Mutating a nanobody against a Streptomyces DUF4352 protein

The target is a DUF4352 domain-containing protein from Streptomyces.

Target sequence, possibly a single domain: MHVRTGIAAVAAVIGALTLTACDTGSTVVDKPKGNAAAEADSGKDATKETKEKSSAPEVAKVGDTLTLKGMEDGSRLDVTVVKVADPAKPADEFTEPDSGKRFVGVQFKLVNTGKAVYNDSPSNGARIADSEGQQFDSTIADITAGPSMSSSLTLKPGAKGLGWIVFEVPKASKIDTVQFTMDSGFADQTGEWKLR

Starting nanobody, numbered sequentially rather than by an antibody scheme: QVQLQESGGGLVQAGGSLRLSCAASGRTSGVYKYGWFRQAPGTEREFVAAILWKSGEAYYADSVKGRFTISIDKAKNTVYLQMNSLKPEDTAVYYCAAKADGPGAKTENYWGQGTQVTVSS

Structure prediction before any mutation:
């Protein structure tokens, strides 16, 4: 007899998870660490006025670090786009780009600044976009620029990961945006870096 | 908005197999990625597998590689998780997830209600 009402207590736990999932929209995080005057996770709060005029960066660019939260309480990474290789050269003759396409590589540095273990395939959370707004998901390829990001990365609190994520795009595309989202793209916050 | 309905969970002996289904309905045209997550009692929700809608490229957690296969049937808007060589540590509630493009650079996440998988030793 496998039909049991005892599973109803598990349904209450699912209800709590449903409340977490009720935040269905992702939030773009594009203000570098140290530029936010208040909570980085509420970057649309414009209640603070700067007393001094300075030319602070408006959005993150290559080299900048964004702090992103994952799905679980205490899950947090500092994420840096370290380098971009465009075009990126295949390291393996078996994984060349298709005719009319090129590889673009993005080197990410991930630092677990949270209290939870980060366990993910980070390439699942990475996208790039061209100047026309077309978005491209990662592809599996090795490039000569350096080692690939692990497809199964585990970072204890304080640990770091570094690696390349590769994208296949049309040769004519002008890539100008990099995005990263924790938990294979299912976390609520998406980091965004401009390449120009 | 997207609605996700999981099915196919149940009780199975270690070494057995199950196939989970996730039927997607509503405004699914913007969905570009589907995934499966799981949560056992007293643990954090963990990634299991994901699949890109356009390419069919699939990604797996190390703990399930070689045993689990994610797939899509585009005509039915249905995502499957074939689970082979099941172990007691695979016991969890399995959740289907979808990620869709929204206005601007934003994306939206959708979650199913979950289906229980129990693997007896």
């Amino acid at each position: 007899m496998h039909v049991r009402t005892g599973i109803a207590a598990v349904a209450a736990v699912i209800g709590a998870l449903t409340l977490t999932a009720c935040d269905t929209g992702s939030t773009v995080v594009d203000k570098p660490k140290g530029n936010a005057a208040a909570e980085a996770d509420s970057g649309k709060d414009a209640t603070k006025e700067t007393k001094e005029k300075s030319s602070a960066p408006e959005v993150a660019k290559v080299g900048d670090t964004l702090t992103l939260k994952g799905m679980e309480d205490g899950s947090r990474l500092d994420v840096t786009v370290v380098k971009v290789a465009d075009p990126a050269k295949p390291a393996d003759e078996f994984t060349e780009p298709d005719s009319g396409k090129r590889f673009v590589g993005v080197q990410f540095k991930l630092v677990n600044t949270g209290k939870a273990v980060y366990n993910d395939s980070p390439s699942n959370g990475a996208r790039i976009a061209d100047s026309e707004g077309q978005q491209f998901d990662s592809t599996i390829a090795d490039i000569t620029a350096g080692p690939s990001m692990s497809s199964s990365l585990t970072l204890k609190p304080g640990a770091k990961g570094l690696g390349w994520i590769v994208f296949e795009v049309p040769k004519a595309s002008k890539i100008d945006t990099v995005q990263f989202t924790m938990d294979s793209g299912f976390a609520d916050q998406t980091g965004e870096w401009k390449l120009r | 908005q997207v609605q996700l309905q999981e099915s196919g969970g149940g009780l199975v002996q270690a070494g057995g197999s199950l196939r989970l289904s996730c039927a997607a309905s509503g405004r699914t045209s913007g969905v570009y990625k589907y995934g499966w997550f799981r949560q056992a009692p007293g643990t954090e929700r963990e990634f299991v597998a994901a699949i890109l809608w356009k390419s069919g490229e699939a990604y797996y957690a190390d703990s399930v590689k070689g045993r689990f296969t994610i797939s899509i049937d585009k005509a039915k808007n249905t995502v499957y998780l074939q689970m082979n060589s099941l172990k007691p540590e695979d016991t969890a509630v399995y959740y289907c997830a979808a990620k869709a493009d929204g206005p601007g650079a934003k994306t939206e996440n959708y979650w199913g209600q979950g289906t229980q998988v129990t693997v007896s030793s």

All structures and binding effects here are computed predictions, not measurements.

Mutant 1. Y32→R/A98→G is predicted to be deleterious relative to the starting design. Before the change, Y32 in the binder's CDR1 rests against target R127, and A98 in CDR3 only grazes target F186. The mutant has no reliable pose, so its contacts are unknown. Placing one arginine beside another could cause repulsion, but this pair does not separate the two mutations.

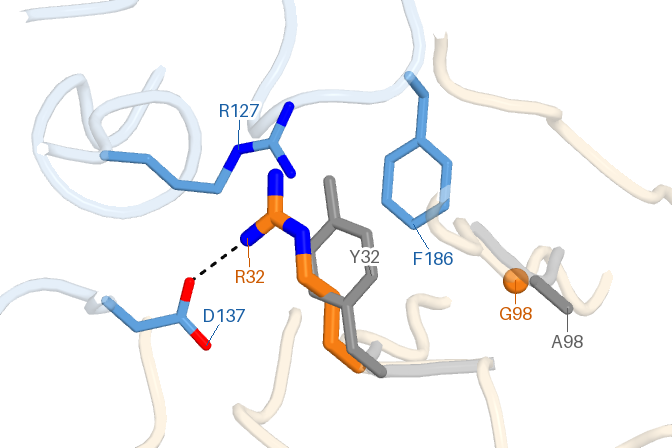
Y32→R/A98→G near target R127, D137 and F186, with old side chains in gray, new ones in orange and target residues in blue. Only one of the repeated predictions is pictured each time, with dashes for its possible hydrogen bonds; the description keeps to bonds found in a majority of the models.

Mutant 2. With Y32→D/N109→S, the modelled interaction gets weaker, and the binder cannot be placed with confidence. N109 in CDR3 normally lies against target F186 and hydrogen-bonds to the target backbone at T24, F186 and A187. Aspartate at binder position 32 could in principle pair with target R127, but it removes the ring that packed there, and the shorter serine may fall short of the F186 loop.

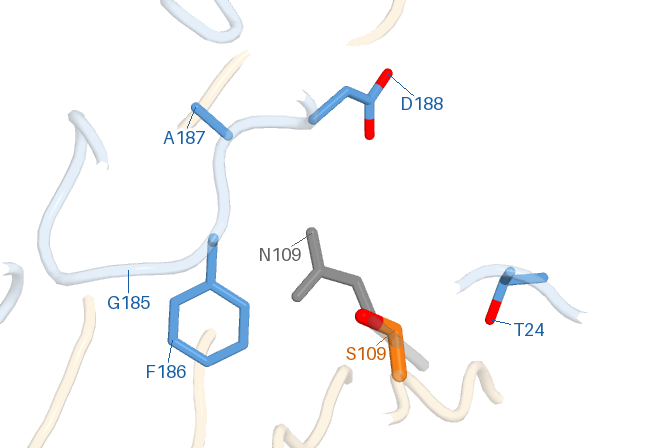
N109→S with target T24, G185, F186 and A187.

Mutant 3. G35→L/E108→G makes the nanobody less likely to bind, by the model. G35 in CDR1 sits at the edge of target F186, while E108 in CDR3 leans on target G25. No dependable pose emerges. Leucine may crowd the interface, and glycine may loosen CDR3.

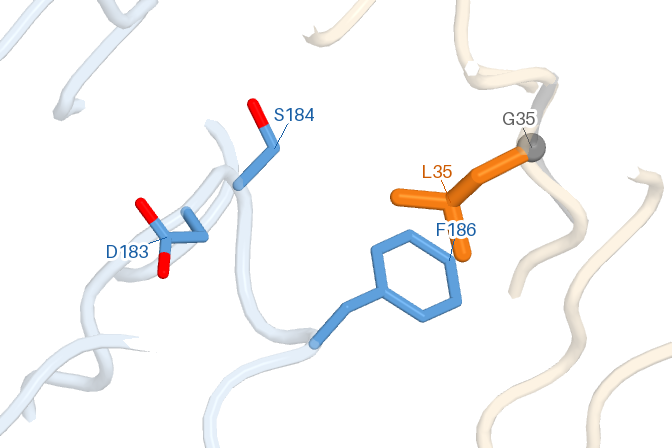
G35→L overlaid on the earlier design's pose, with target D183, S184 and F186.

Mutant 4. A98→G alone is predicted to be neutral, and the starting design stays. Glycine, like alanine, makes only marginal contact with target F186, so the methyl group appears dispensable. This suggests that the loss in mutant 1 comes from Y32→R or from the combination.

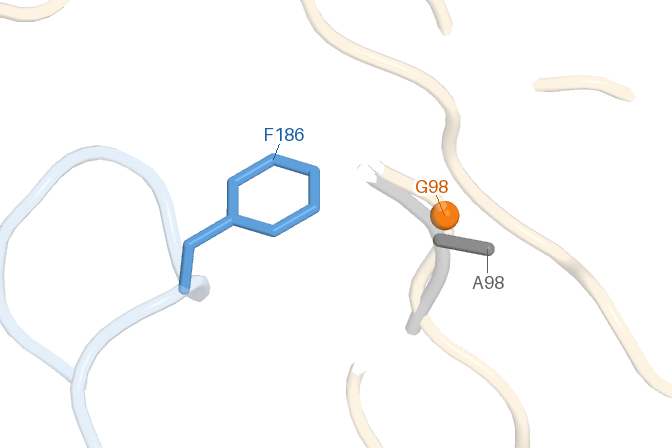
A98→G beside target F186.

Mutant 5. G35→L alone weakens the modelled interaction. The glycine only brushes target F186, yet with leucine there is no trustworthy pose. The lack of a side chain probably leaves room for the target's ring. This mutation could account for mutant 3, leaving the effect of E108→G unresolved.

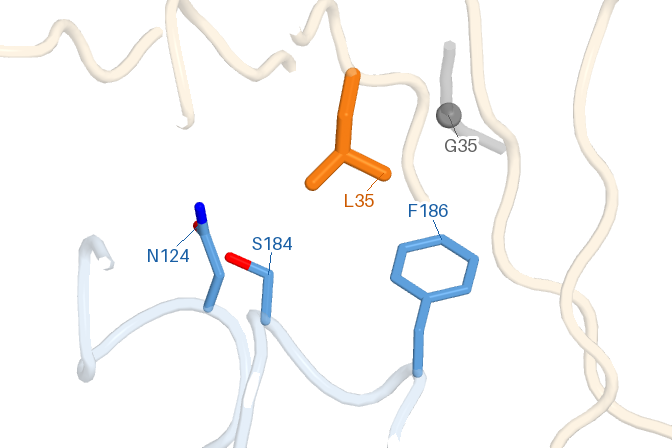
G35→L with target N124, S184 and F186.

Mutant 6. For A50→G/D101→E, the prediction is deleterious. A50 in CDR2 scarcely reaches target N124, whereas D101 in CDR3 forms a salt bridge with target R127. Glutamate keeps the charge, but its extra length may misplace it, and glycine may make CDR2 too flexible. The mutant's pose is too uncertain to tell.

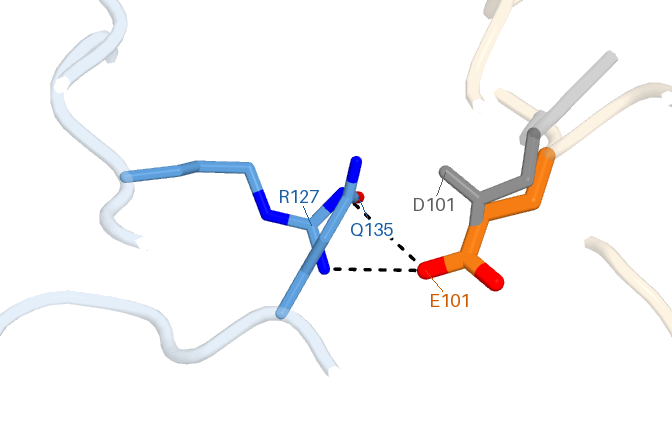
D101→E with target R127 and Q135.

Mutant 7. A97→F/N109→F is less likely to bind, by the model. Both original CDR3 residues pack against target F186, and binder N109 also hydrogen-bonds to the nearby target backbone. No convincing complex is found. Phenylalanine cannot replace the hydrogen bonds of an amide side chain, and the added rings may overfill the space around target F186.

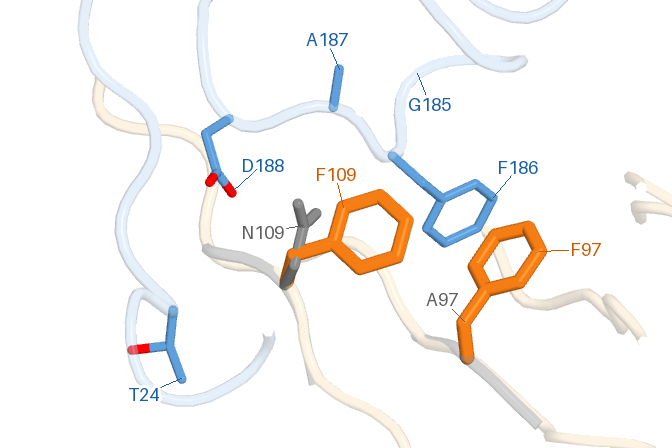
A97→F/N109→F overlaid on the earlier design's pose, with target T24, F186 and A187.

Mutant 8. K33→L/A98→W leaves the modelled interaction about as strong as before and is not kept. K33 in CDR1 hydrogen-bonds to the backbone of target N124 and S184. Leucine gives up those bonds and lies against target G185 and F186, while binder W98, despite its size, hardly meets F186. The pose shifts: binder Y59 trades packing against target N124 for packing and a hydrogen bond at D120, and binder K99 leaves target F186. The gains may offset the losses.

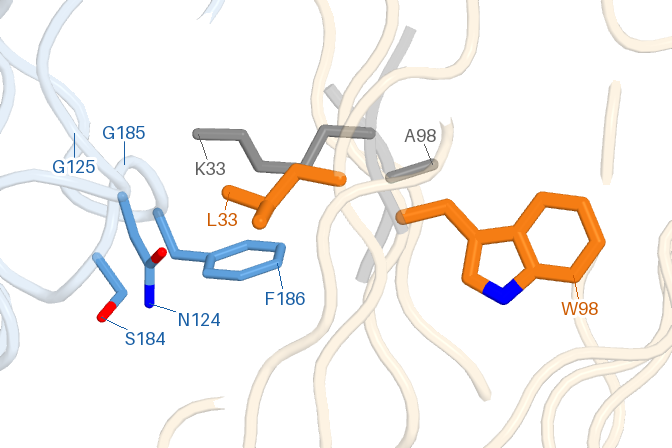
K33→L/A98→W with target N124, S184, G185 and F186.

Mutant 9. Under Y32→F/E108→D, the modelled interaction gets weaker. The original binder residues pack against target R127 and G25, respectively, and the mutant has no reliable placement. Both changes are conservative, removing a hydroxyl and a methylene, and the known contacts do not explain the loss.

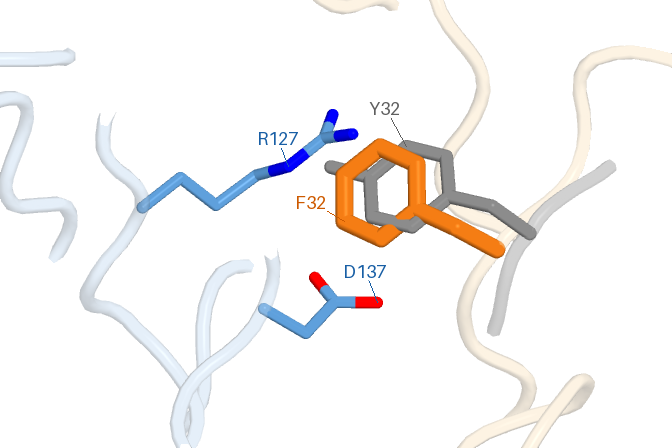
Y32→F with target R127 and D137.

Mutant 10. E57→D/K99→S is predicted to be beneficial and becomes the best design so far. E57 in CDR2 hydrogen-bonds to the backbone of target I140, and K99 in CDR3 to that of target G185. The shorter replacements lose these bonds and only skim the target. Elsewhere, binder W111 gains packing against target F186, and binder T107 loses a hydrogen bond to target S26. The contacts do not readily explain the gain, though removing a long, charged lysine from beside target F186 may make that ring easier to bury.

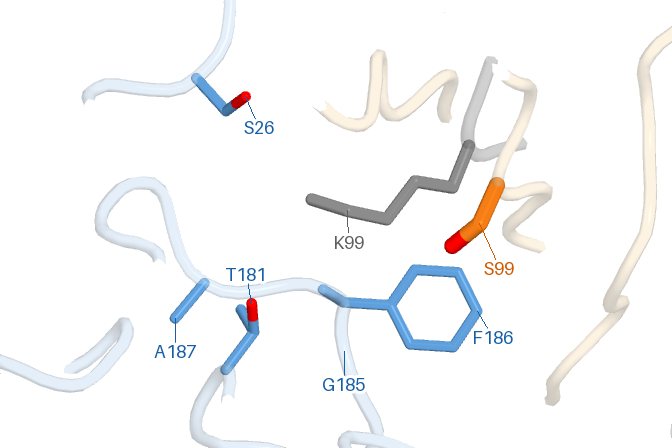
K99→S with target S26, G185 and F186.

Mutant 11. Adding L52→F makes the modelled interaction much stronger, and the mutation is carried forward. In the mutant 10 design, this CDR2 leucine is only loosely in touch with target D137 and S138. Phenylalanine packs against target N124 and D137, suggesting that a broad, flat ring fills the space better, even between polar residues. The binder's framework also gains packing, R45 against target E72 and F47 against target D120, while binder A105 loses a backbone hydrogen bond to target Q179.

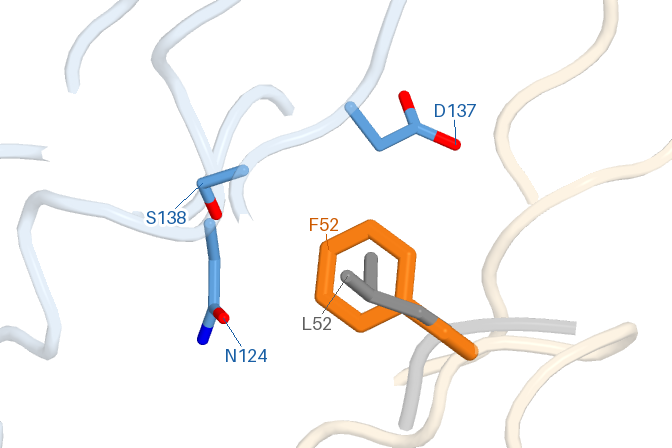
L52→F with target N124, D137 and S138.

Mutant 12. Y32→R/Y59→T is more likely to bind, by the model, and is now the best design so far. Binder Y32 had been packing against target R127 and D137. Arginine stays against R127, despite the like charge, and forms a salt bridge with D137. In CDR2, Y59 had been lying across target S121, N124 and I140; threonine keeps the S121 packing and hydrogen-bonds to S121 and N124. Y32→R also appears in the deleterious mutant 1, so its effect may depend on the surrounding mutations, or T59 may supply the gain.

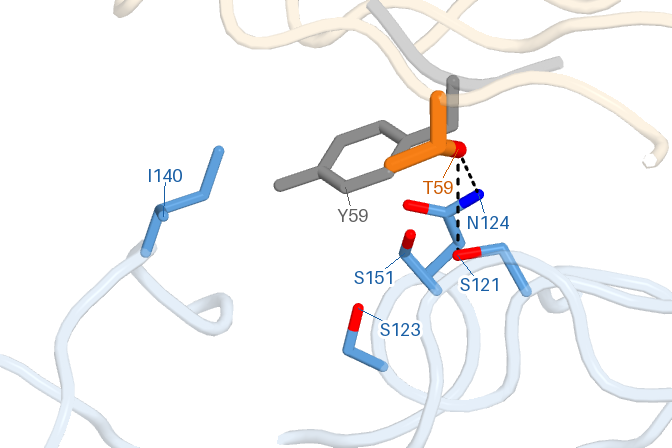
Y59→T with target S121, N124 and I140.

Mutant 13. R32→Y/E108→A is predicted to be strongly deleterious. The reversion removes the charge that pairs with target D137, and no credible pose remains. However, earlier designs accommodate Y32, so the lost salt bridge may not be the whole explanation. Binder E108 makes only glancing contact with target T24 and G25, yet every mutant so far that replaces it fares worse, always alongside another mutation.

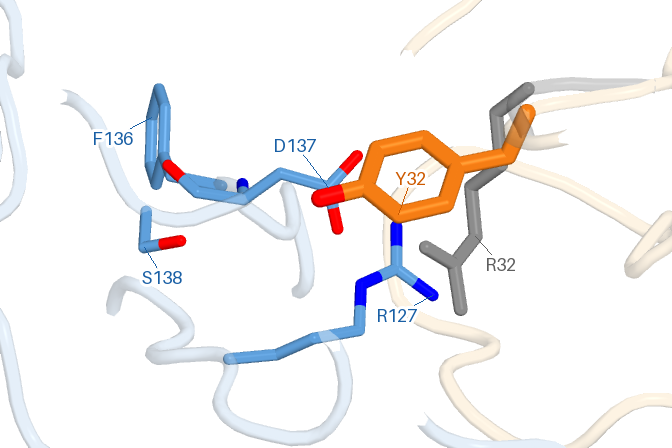
R32→Y overlaid on the earlier design's pose, with target R127 and D137.

Mutant 14. With T59→F, the modelled interaction gets much weaker. The new ring lies against target S121, N124 and I140, much as tyrosine did, but cannot make threonine's hydrogen bonds to S121 and N124. Both threonine and the earlier tyrosine carry a hydroxyl, which suggests that this polar patch is poorly served by a purely hydrophobic side chain.

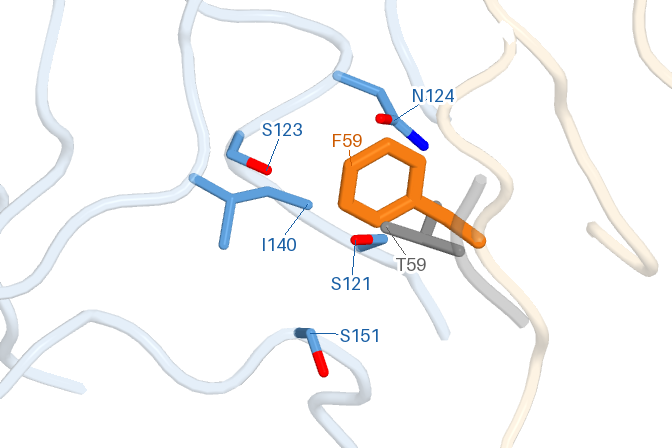
T59→F with target S121, N124 and I140.

Mutant 15. A97→L comes out neutral in the prediction and is not adopted. Leucine packs against target F186 as alanine does, and binder K65 gains a hydrogen bond to target S152. The position appears to accept moderate extra bulk without benefiting from it.

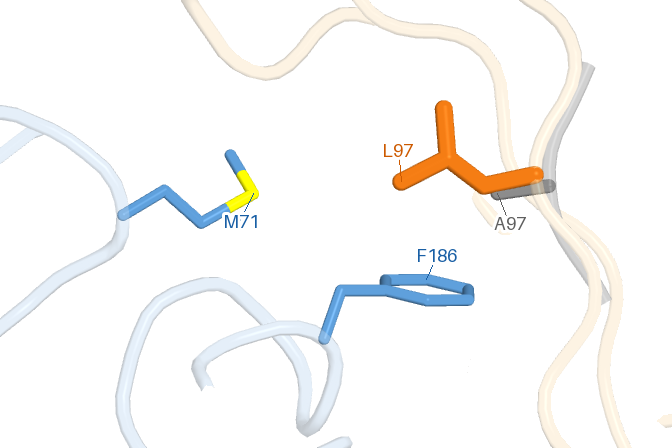
A97→L with target M71 and F186.

The best design overall is mutant 12, which carries Y32→R/L52→F/E57→D/Y59→T/K99→S. Its interface is modelled with confidence, and it is predicted to be far more likely to bind than the starting nanobody.

Final sequence: QVQLQESGGGLVQAGGSLRLSCAASGRTSGVRKYGWFRQAPGTEREFVAAIFWKSGDATYADSVKGRFTISIDKAKNTVYLQMNSLKPEDTAVYYCAASADGPGAKTENYWGQGTQVTVSS

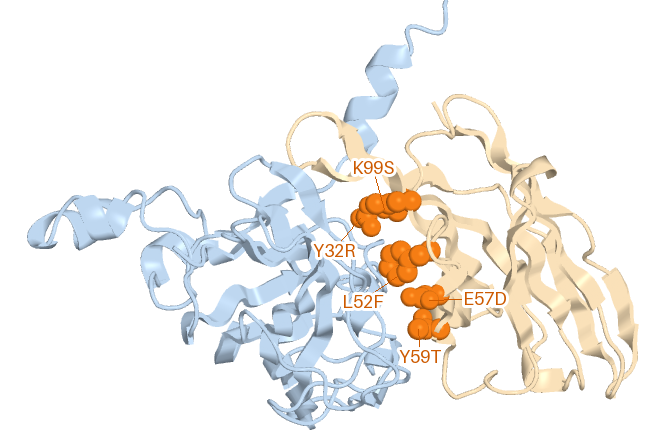
The whole final complex, with the target in pale blue, the binder in pale orange and the side chains that differ from the start as orange spheres.

The predictions favor a binder that surrounds target F186 without crowding it. Binder K33, F37, A97, S99, N109 and W111 line this ring, and the aromatic F37 and W111 also cover target M71. Hydrogen bonds to the target backbone accompany this packing: binder K33 reaches N124 and S184, binder N109 reaches F186, and the backbone of binder T107 pairs with S26. Binder position 97 accepts alanine or leucine, while position 35 is best left as glycine.

On the target's polar surface, the clearest predicted gain comes from phenylalanine at binder position 52, against target N124 and D137. The model also favors a small hydroxyl-bearing residue at binder position 59, facing target S121 and N124. Binder D101 and R32 supply complementary charges for target R127 and D137, respectively, although neither is tested alone. Likewise, the shorter binder residues D57 and S99 are supported only as a pair.

The predictions argue most directly against leucine at binder position 35 and phenylalanine at 59. Replacing binder D101, E108 or N109 also looks risky, though that evidence comes only from paired mutations.